# Reshaping a minibinder against a proteasome alpha subunit

Our target is an alpha-type proteasome subunit from Alveolata: MAGTGSGYDLSVSTFSPDGRVFQVEYAGKAVDNSGLCMAVVCQDGILFAVEKPKPSPLLLPTCLRRIAAVTETIGIAVAGLAADGRQIVTRARQEAEEYKKTFGVEISGGVLAERIGLFMHAYSLYWSVRPFGASVLIGAVQQERSEPGAPLQFKSELYCVETSGCCSKYRATALGKGRPSAKTELEKLNLETLTTKEALEALTKIFLVVDDEGSKEGKVEVEVGLIGKDSCGVFKMLPSEEVRAAVKRAREALDEMDED

We start from this 85-residue minibinder: GESKAARRRRQFEREFHRDHREWLRENPEYAEHFEFLEENRDSKDPEQRAKFREALAKARRGISIAIEAFLKDMFAKVAEEDARE

Predicted structure:
């Protein structure tokens, strides 16, 4: 059941009209307290980056992911309650499949984001259900030619769907803990020229810059998803070793700036 | 000016509330759960709280079914509007 996967839905009073105000506040707080999640539209695709608690060595490497494919060309990143996020991802995949079955073409990122937004909004309309305690970033990349024989161009879109179901389009944005500082850092990027390779370096630095006094050091792991030129237009997760190397480079770069 | 997305959200809310009332008329067992919830939402009696939680789970199942049916219809209507525009 959507909207029922958290412990904040414990009191009968939260299902009265007054309690619905508290449910909305708790949903937003669940997102704001989750690990930082960022996504950026680049000239050659979209990059998603999230942080999560370091998994036990006994867990399989693919467990607890916060970034998933919806289709080969649409990715989604989740902030907030993990169970609610999984429900939204499952719904997004279902919507994309039904859309293709019905209309014979792939769903666009904008249509998908609007449908997910309305889905989440429906669960905010009655006091007897709670809103989702998760927000998502939806990124979609399409390849096209401006004319026959021209080089392929990547047309990329990024949407944020808030817990209320409100859907907004972004060039770059952040969710979760540290999002105000992360948004400030994202605003410093030259998004007109940024490549996904450059975004990997930039976003890993942002994780370190917004880390409050290094409190996350050794306790979190960064995951990165990509749709773009370097993935041949198909969603992929970057290998963990590649991501760890990027974080190490970012740390070294920041240390060198401090030594001067 | 009202954006296209804001206009659709407002229309969605109006149609959802209308269709939900109609759905309750056609599904009286769920209507009974909603009535119980309204009458007992402020009760402090532990036995009533347990019954409230059970009724809430049933009402949520009914709302989910109604939401799915409504969304399928609404998405088809939006797609037709976009194709004509």
């Amino acid at each position: 059941m959507a909207g029922t996967g958290s412990g904040y839905d414990l009191s009968v009073s939260t299902f009265s009209p007054d309690g619905r105000v508290f449910q909305v506040e708790y949903a937003g707080k669940a997102v704001d307290n989750s690990g930082l999640c960022m996504a950026v539209v680049c000239q050659d695709g979209i990059l998603f980056a999230v942080e999560k608690p370091k998994p036990s060595p006994l867990l399989l490497p693919t467990c607890l992911r916060r970034i998933a494919a919806v289709t080969e060309t649409i990715g989604i990143a989740v902030a907030g309650l993990a169970a609610d996020g999984r429900q939204i991802v499952t719904r997004a995949r279902q919507e994309a499949e039904e859309y293709k079955k019905t209309f014979g073409v792939e769903i666009s990122g904008g249509v998908l984001a609007e449908r997910i937004g309305l889905f989440m909004h429906a669960y905010s309309l009655y006091w007897s259900v709670r809103p989702f305690g998760a927000s998502v970033l939806i990124g979609a990349v399409q390849q096209e030619r401006s004319e026959p024989g021209a080089p392929l161009q990547f047309k990329s879109e990024l949407y944020c769907v808030e817990t209320s179901g409100c859907c907004s389009k972004y060039r770059a944005t952040a969710l979760g803990k540290g999002r105000p500082s992360a948004k400030t850092e994202l605003e410093k990027l030259n998004l007109e020229t940024l490549t996904t390779k450059e975004a990997l370096e930039a976003l890993t630095k942002i994780f370190l810059v917004v880390d409050d006094e290094g409190s996350k050091e050794g306790k979190v792991e960064v995951e990165v998803g990509l749709i773009g030129k370097d993935s041949c237009g198909v969603f992929k997760m970057l290998p963990s070793e590649e991501v760890r190397a990027a974080v190490k480079r970012a740390r070294e770069a920041l240390d060198e700036m401090d030594e001067d | 000016g009202e954006s296209k997305a804001a206009r659709r959200r407002r229309q969605f809310e109006r149609e959802f509330h209308r269709d939900h009332r109609e759905w309750l008329r056609e599904n009286p067992e769920y209507a009974e759960h909603f009535e119980f919830l309204e009458e007992n939402r402020d009760s402090k009696d532990p036995e009533q709280r347990a019954k409230f939680r059970e009724a809430l789970a049933k009402a949520r199942r009914g709302i989910s079914i109604a939401i799915e049916a409504f969304l399928k219809d609404m998405f088809a209507k939006v797609a037709e509007e976009d194709a004509r525009e």

The site combines a helical face of the target, including Leu118, His121, Ala122, Tyr123 and Leu125, with the following loop, which carries Tyr126, Trp127, Ser128 and Val129. The binder's first and third helices lie against this face, and its second reaches the loop.

All the structures and binding effects we discuss are computed by a prediction model, not measured at the bench. Each candidate is built on, and compared with, the best design so far, which we call the template.

## H20F

With H20F, predicted affinity rises. In the binder's first helix, His20 rests against the target's Tyr126, and Phe20 keeps that partner. A less polar ring probably suits the tyrosine better, even though binder Arg9 loses a hydrogen bond to the backbone of target Ser164. This candidate becomes the template.

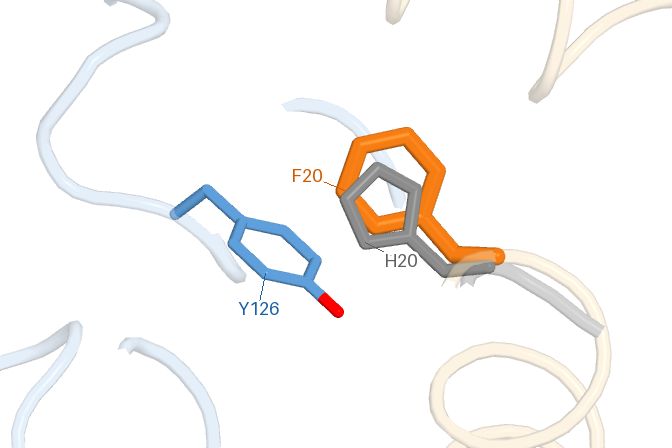
H20F beside target Tyr126, with the old binder laid onto the new pose, the old side chain gray, the new one orange and target residues blue. Throughout, dashed lines are the polar contacts of just the one model drawn; the text counts only contacts that most of the models share.

## E13L and E35N

Combining E13L and E35N is predicted to be severely damaging, and the binder no longer has a reliable placement. Glu13, in the first helix, hydrogen-bonds to target His121 and touches Leu125, while Glu35, in the second, has no consistent partner. Leucine cannot make that bond, which makes E13L the likelier cause, though the pair is not separated. We keep the template.

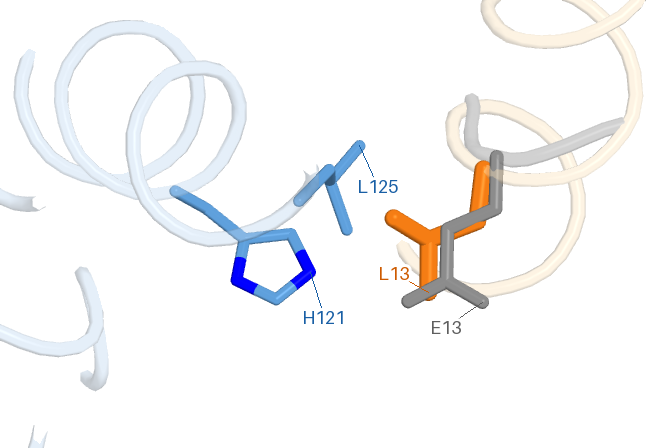
E13L with target His121 and Leu125.

## R9Q and I67M

The candidate with R9Q and I67M is expected to be a weaker binder, so we set it aside. In the first helix, Gln9 hydrogen-bonds to target His121 but lacks the arginine's bond to the Gly165 backbone. In the third, Met67 keeps target Ala122 but lets go of Tyr123. The binder shifts, and its Glu68 loses a salt bridge to target Arg91. Either change could be responsible.

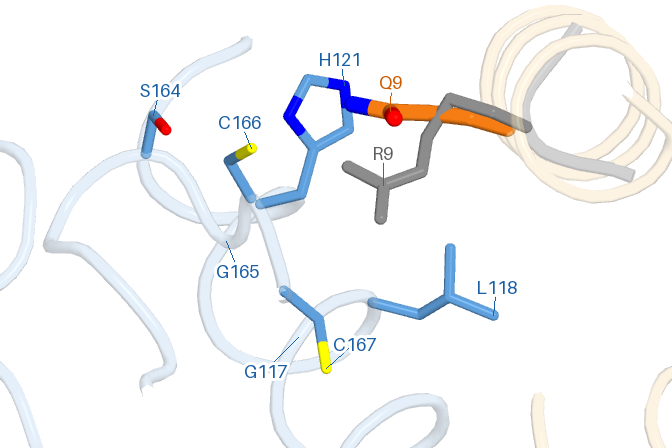
R9Q near target Leu118, His121, Ser164 and Gly165.

## F16L and I63F

With F16L and I63F together, predicted affinity rises sharply. In the third helix, Ile63 touches target Tyr126 and Val129; Phe63 reaches Ala122 and Tyr123 as well. In the first helix, position 16 moves from target Leu125 and Tyr126 to Ala122. As the binder resettles, its Arg60 gains a hydrogen bond to the backbone of target Arg130.

Perhaps the smaller leucine makes room for the new ring to fill this nonpolar hollow. We cannot divide the credit, and both changes enter the template.

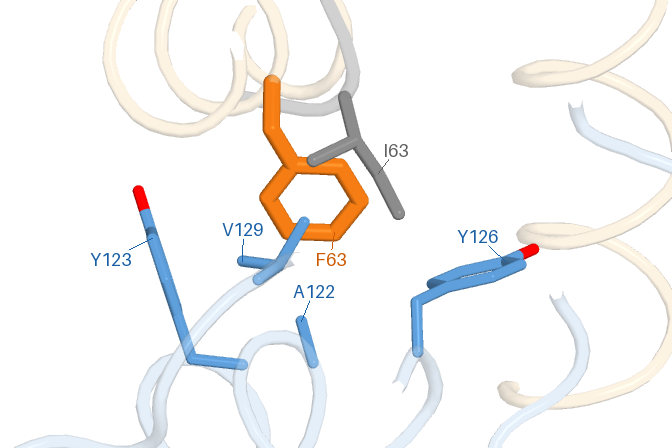
I63F among target Ala122, Tyr123, Tyr126 and Val129.

## R41M

R41M is predicted to be tolerated, without a gain. In this binder loop, methionine keeps the arginine's contact with target Trp127 and adds Ser16 and Pro17, while binder Glu38 loses its hydrogen bond to Trp127. The positive charge seems dispensable, but the template stays.

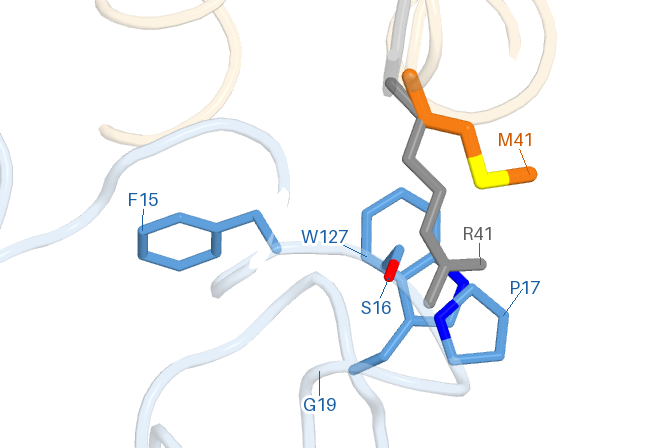
R41M near target Ser16, Pro17 and Trp127.

## F63G

Predicted affinity falls steeply with F63G, and no dependable pose emerges. Glycine removes the ring lying among target Ala122, Tyr123, Tyr126 and Val129, and it may also loosen the binder's third helix. We retain Phe63.

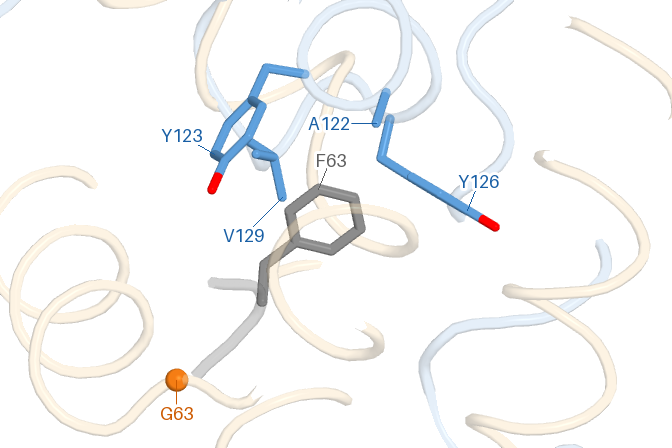
F63G laid onto the earlier pose, with target Ala122, Tyr123, Tyr126 and Val129.

## R41L and F63W

R41L with F63W is expected to give a much weaker binder. Leu41 still touches target Trp127 and adds Pro17. Trp63 keeps the phenylalanine's partners and adds a hydrogen bond to the backbone of target Ala122, so the contacts do not explain the drop. Since position 41 accepts methionine, we might suspect that tryptophan is too bulky, but neither change is tried alone. Both are dropped.

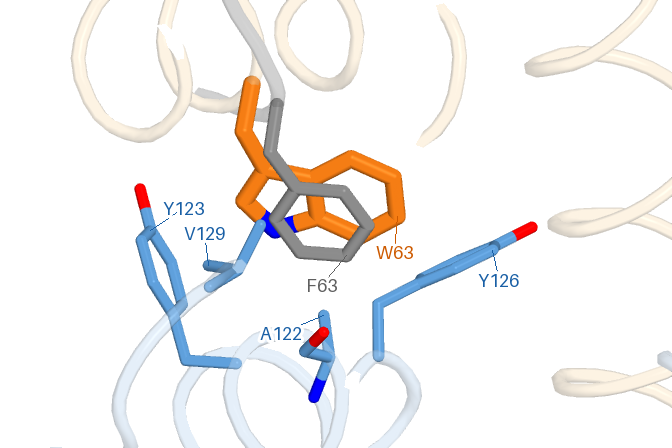
F63W among target Ala122, Tyr123, Tyr126 and Val129.

## R25E

R25E leaves predicted affinity about where it is. Neither arginine nor glutamate at this first-helix position keeps a lasting contact with the target, which probably explains why reversing the charge matters so little. The template is unchanged.

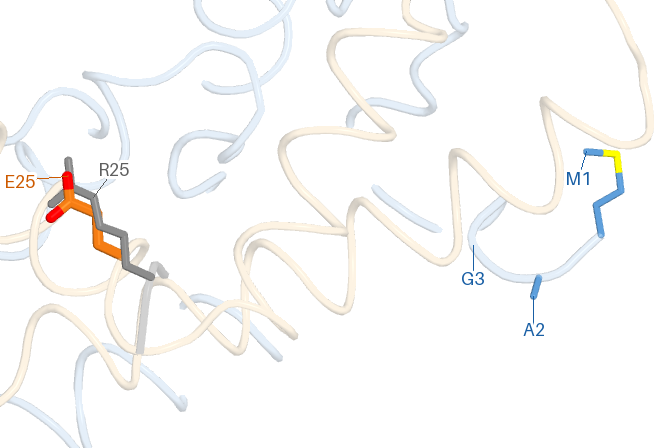
R25E with target Met1, Ala2 and Gly3.

## R25G

R25G is also predicted to be tolerated. Glycine has no regular target partner either, and its usual cost to a helix does not show in the outcome. With nothing gained, Arg25 stays.

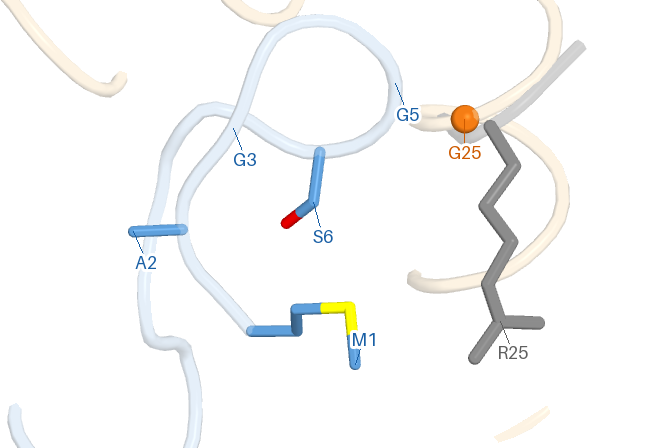
R25G with target Met1, Ala2, Gly3, Gly5 and Ser6.

## L16N and F52A

The pairing of L16N and F52A is predicted to be highly damaging, leaving the binder's position uncertain. Asparagine puts a polar amide where Leu16 meets target Ala122, and alanine removes the third-helix ring that leans on target Trp127. Either could undermine the interface or the binder's own packing. We take neither forward.

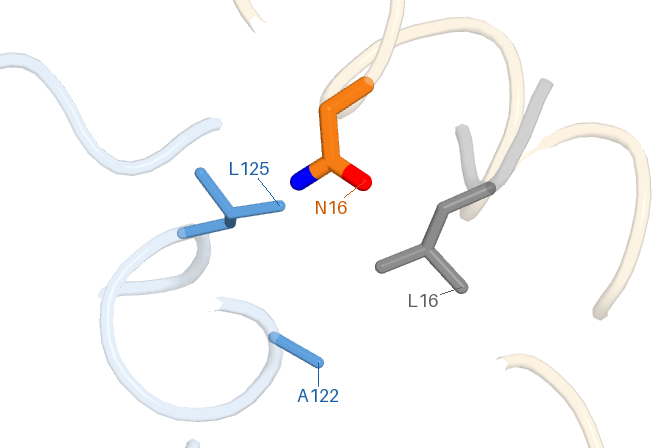
L16N laid onto the earlier pose, with target Ala122 and Leu125.

## R9Y

With R9Y, predicted affinity holds steady. Like arginine, tyrosine lies against target His121 and hydrogen-bonds to the Gly165 backbone. In a shifted pose, it gives up the hydrogen bond to His121 and gains contact with Leu118. The exchange appears even, and Arg9 remains.

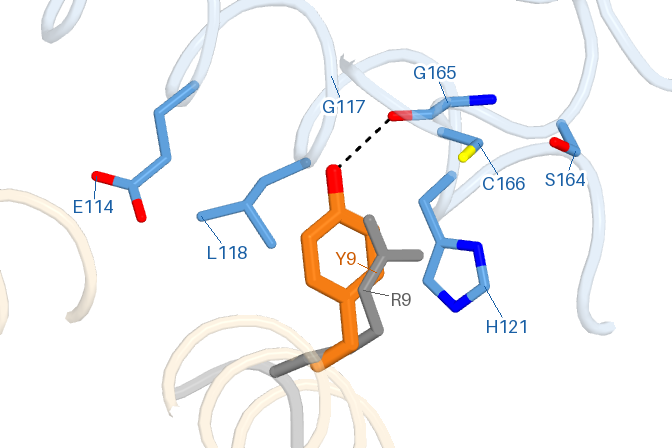
R9Y near target Leu118, His121 and Gly165.

## H17F and A59V

H17F with A59V is expected to bind about as well as the template, which we keep. In the first helix, Phe17 forfeits the histidine's hydrogen bond to target Tyr126 but packs against it and Leu125. In the third, Val59 only grazes target Ser128 and Val129. The pose moves and binder Phe52 leaves target Trp127, so that particular contact may be dispensable.

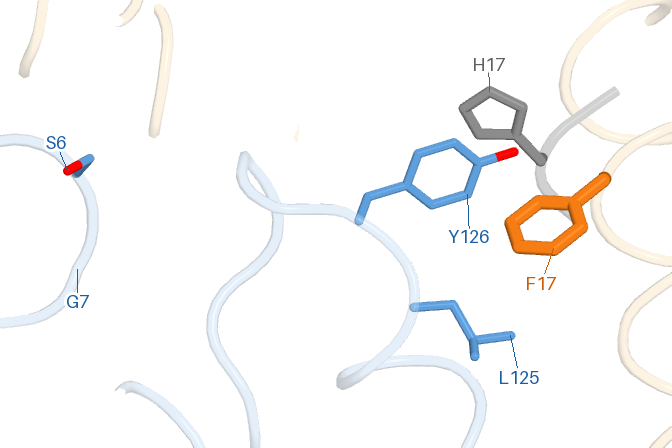
H17F near target Leu125 and Tyr126.

## L56M

L56M is predicted to be neutral. In the third helix, Leu56 sits against target Ser128, which methionine merely brushes, and binder Leu37 loses touch with target Trp127. A small polar serine presumably offers little to either nonpolar side chain. We stay with leucine.

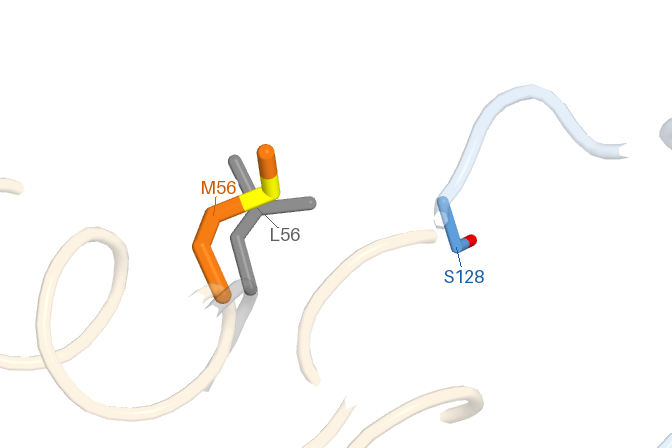
L56M beside target Ser128.

## A69P and V78I

Together, A69P and V78I are predicted to be advantageous, and both join the template. They lie in the third helix, where Val78 skims target Glu114 and the larger Ile78 also reaches lightly toward Leu118. Position 69 has no persistent target contact with either residue. Proline usually strains or bends a helix and might adjust the fit, but these modest contact differences do not clearly explain the gain.

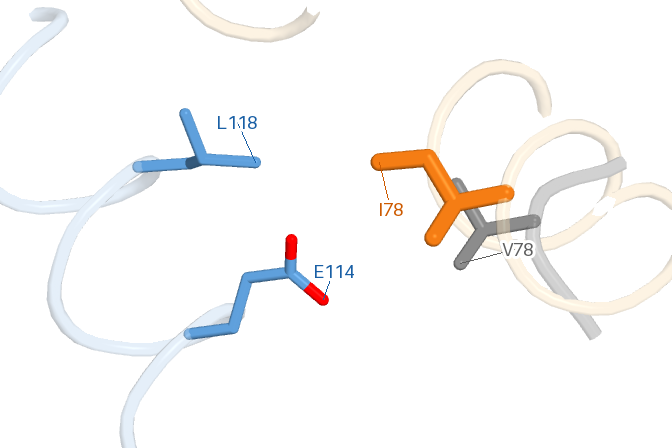
V78I near target Glu114 and Leu118.

## R8Q and I78N

With R8Q and I78N, predicted affinity falls. Glutamine gives up the salt bridge from first-helix Arg8 to target Glu114, and asparagine loses the light contacts of Ile78 with Glu114 and Leu118. New contacts from binder Leu16 to target Leu125 and Tyr126 apparently do not compensate. The salt bridge is a plausible cause, though not an isolated one, and the template stands.

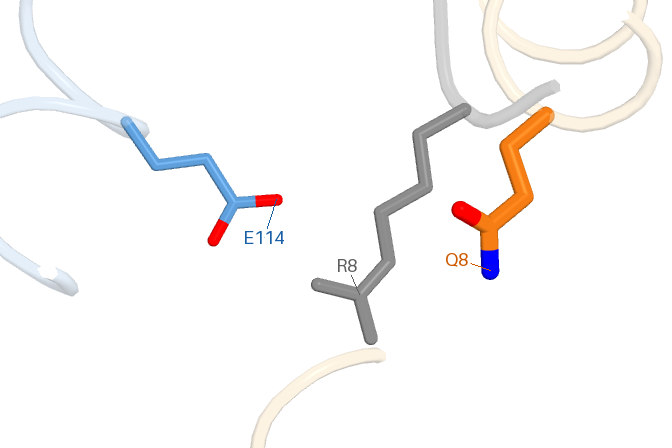
R8Q with target Glu114.

## F63E

F63E is expected to make a far weaker binder, with no trustworthy pose. Glutamate would bring a charge among target Ala122, Tyr123, Tyr126 and Val129, where shedding water is likely costly and the ring's packing goes unreplaced. Phe63 stays.

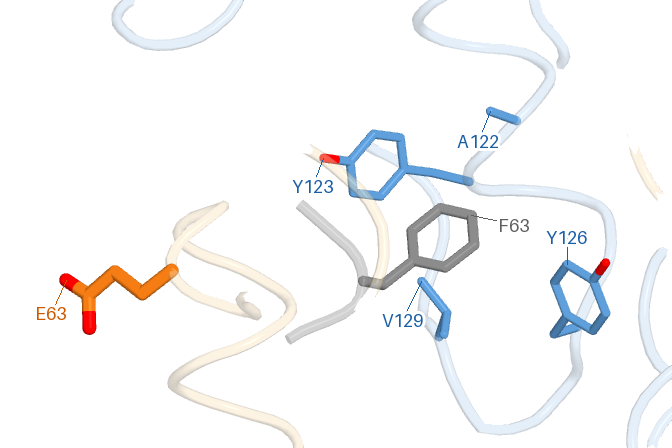
F63E laid onto the earlier pose, with target Ala122, Tyr123, Tyr126 and Val129.

## What this target wants

The best design carries F16L, H20F, I63F, A69P and V78I. It has a confidently modelled interface and is predicted to bind much more strongly than the starting design.

Its sequence is: GESKAARRRRQFERELHRDFREWLRENPEYAEHFEFLEENRDSKDPEQRAKFREALAKARRGFSIAIEPFLKDMFAKIAEEDARE

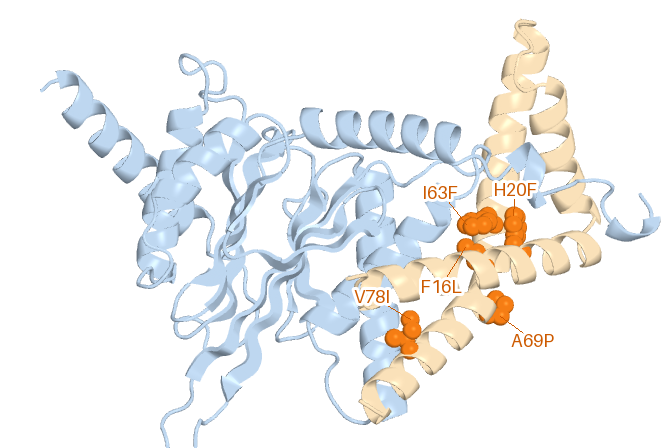
The final complex, with the target pale blue, the binder pale orange and side chains that differ from the start as orange spheres.

The predictions favor a nonpolar center: binder Phe63 among target Ala122, Tyr123, Tyr126 and Val129, Leu16 against Ala122, and Phe20 against Tyr126. Binder Phe12 and Phe75 extend the packing over target Leu118, though neither is varied here.

Around that center, they favor keeping complementary polar groups: binder Glu13 for target His121, Arg8 for Glu114, and Glu68 for Arg91. This support is less direct, resting on candidates with paired changes. Pro69 and Ile78 are likewise supported only as a pair, while positions 9, 25, 41 and 56 allow some latitude.

Above all, the predictions argue against glycine or glutamate at position 63, and they suggest caution with tryptophan there or asparagine at 16. Extra contacts alone do not ensure higher predicted affinity; the side chain's size and polarity also seem to need to match its patch of the target.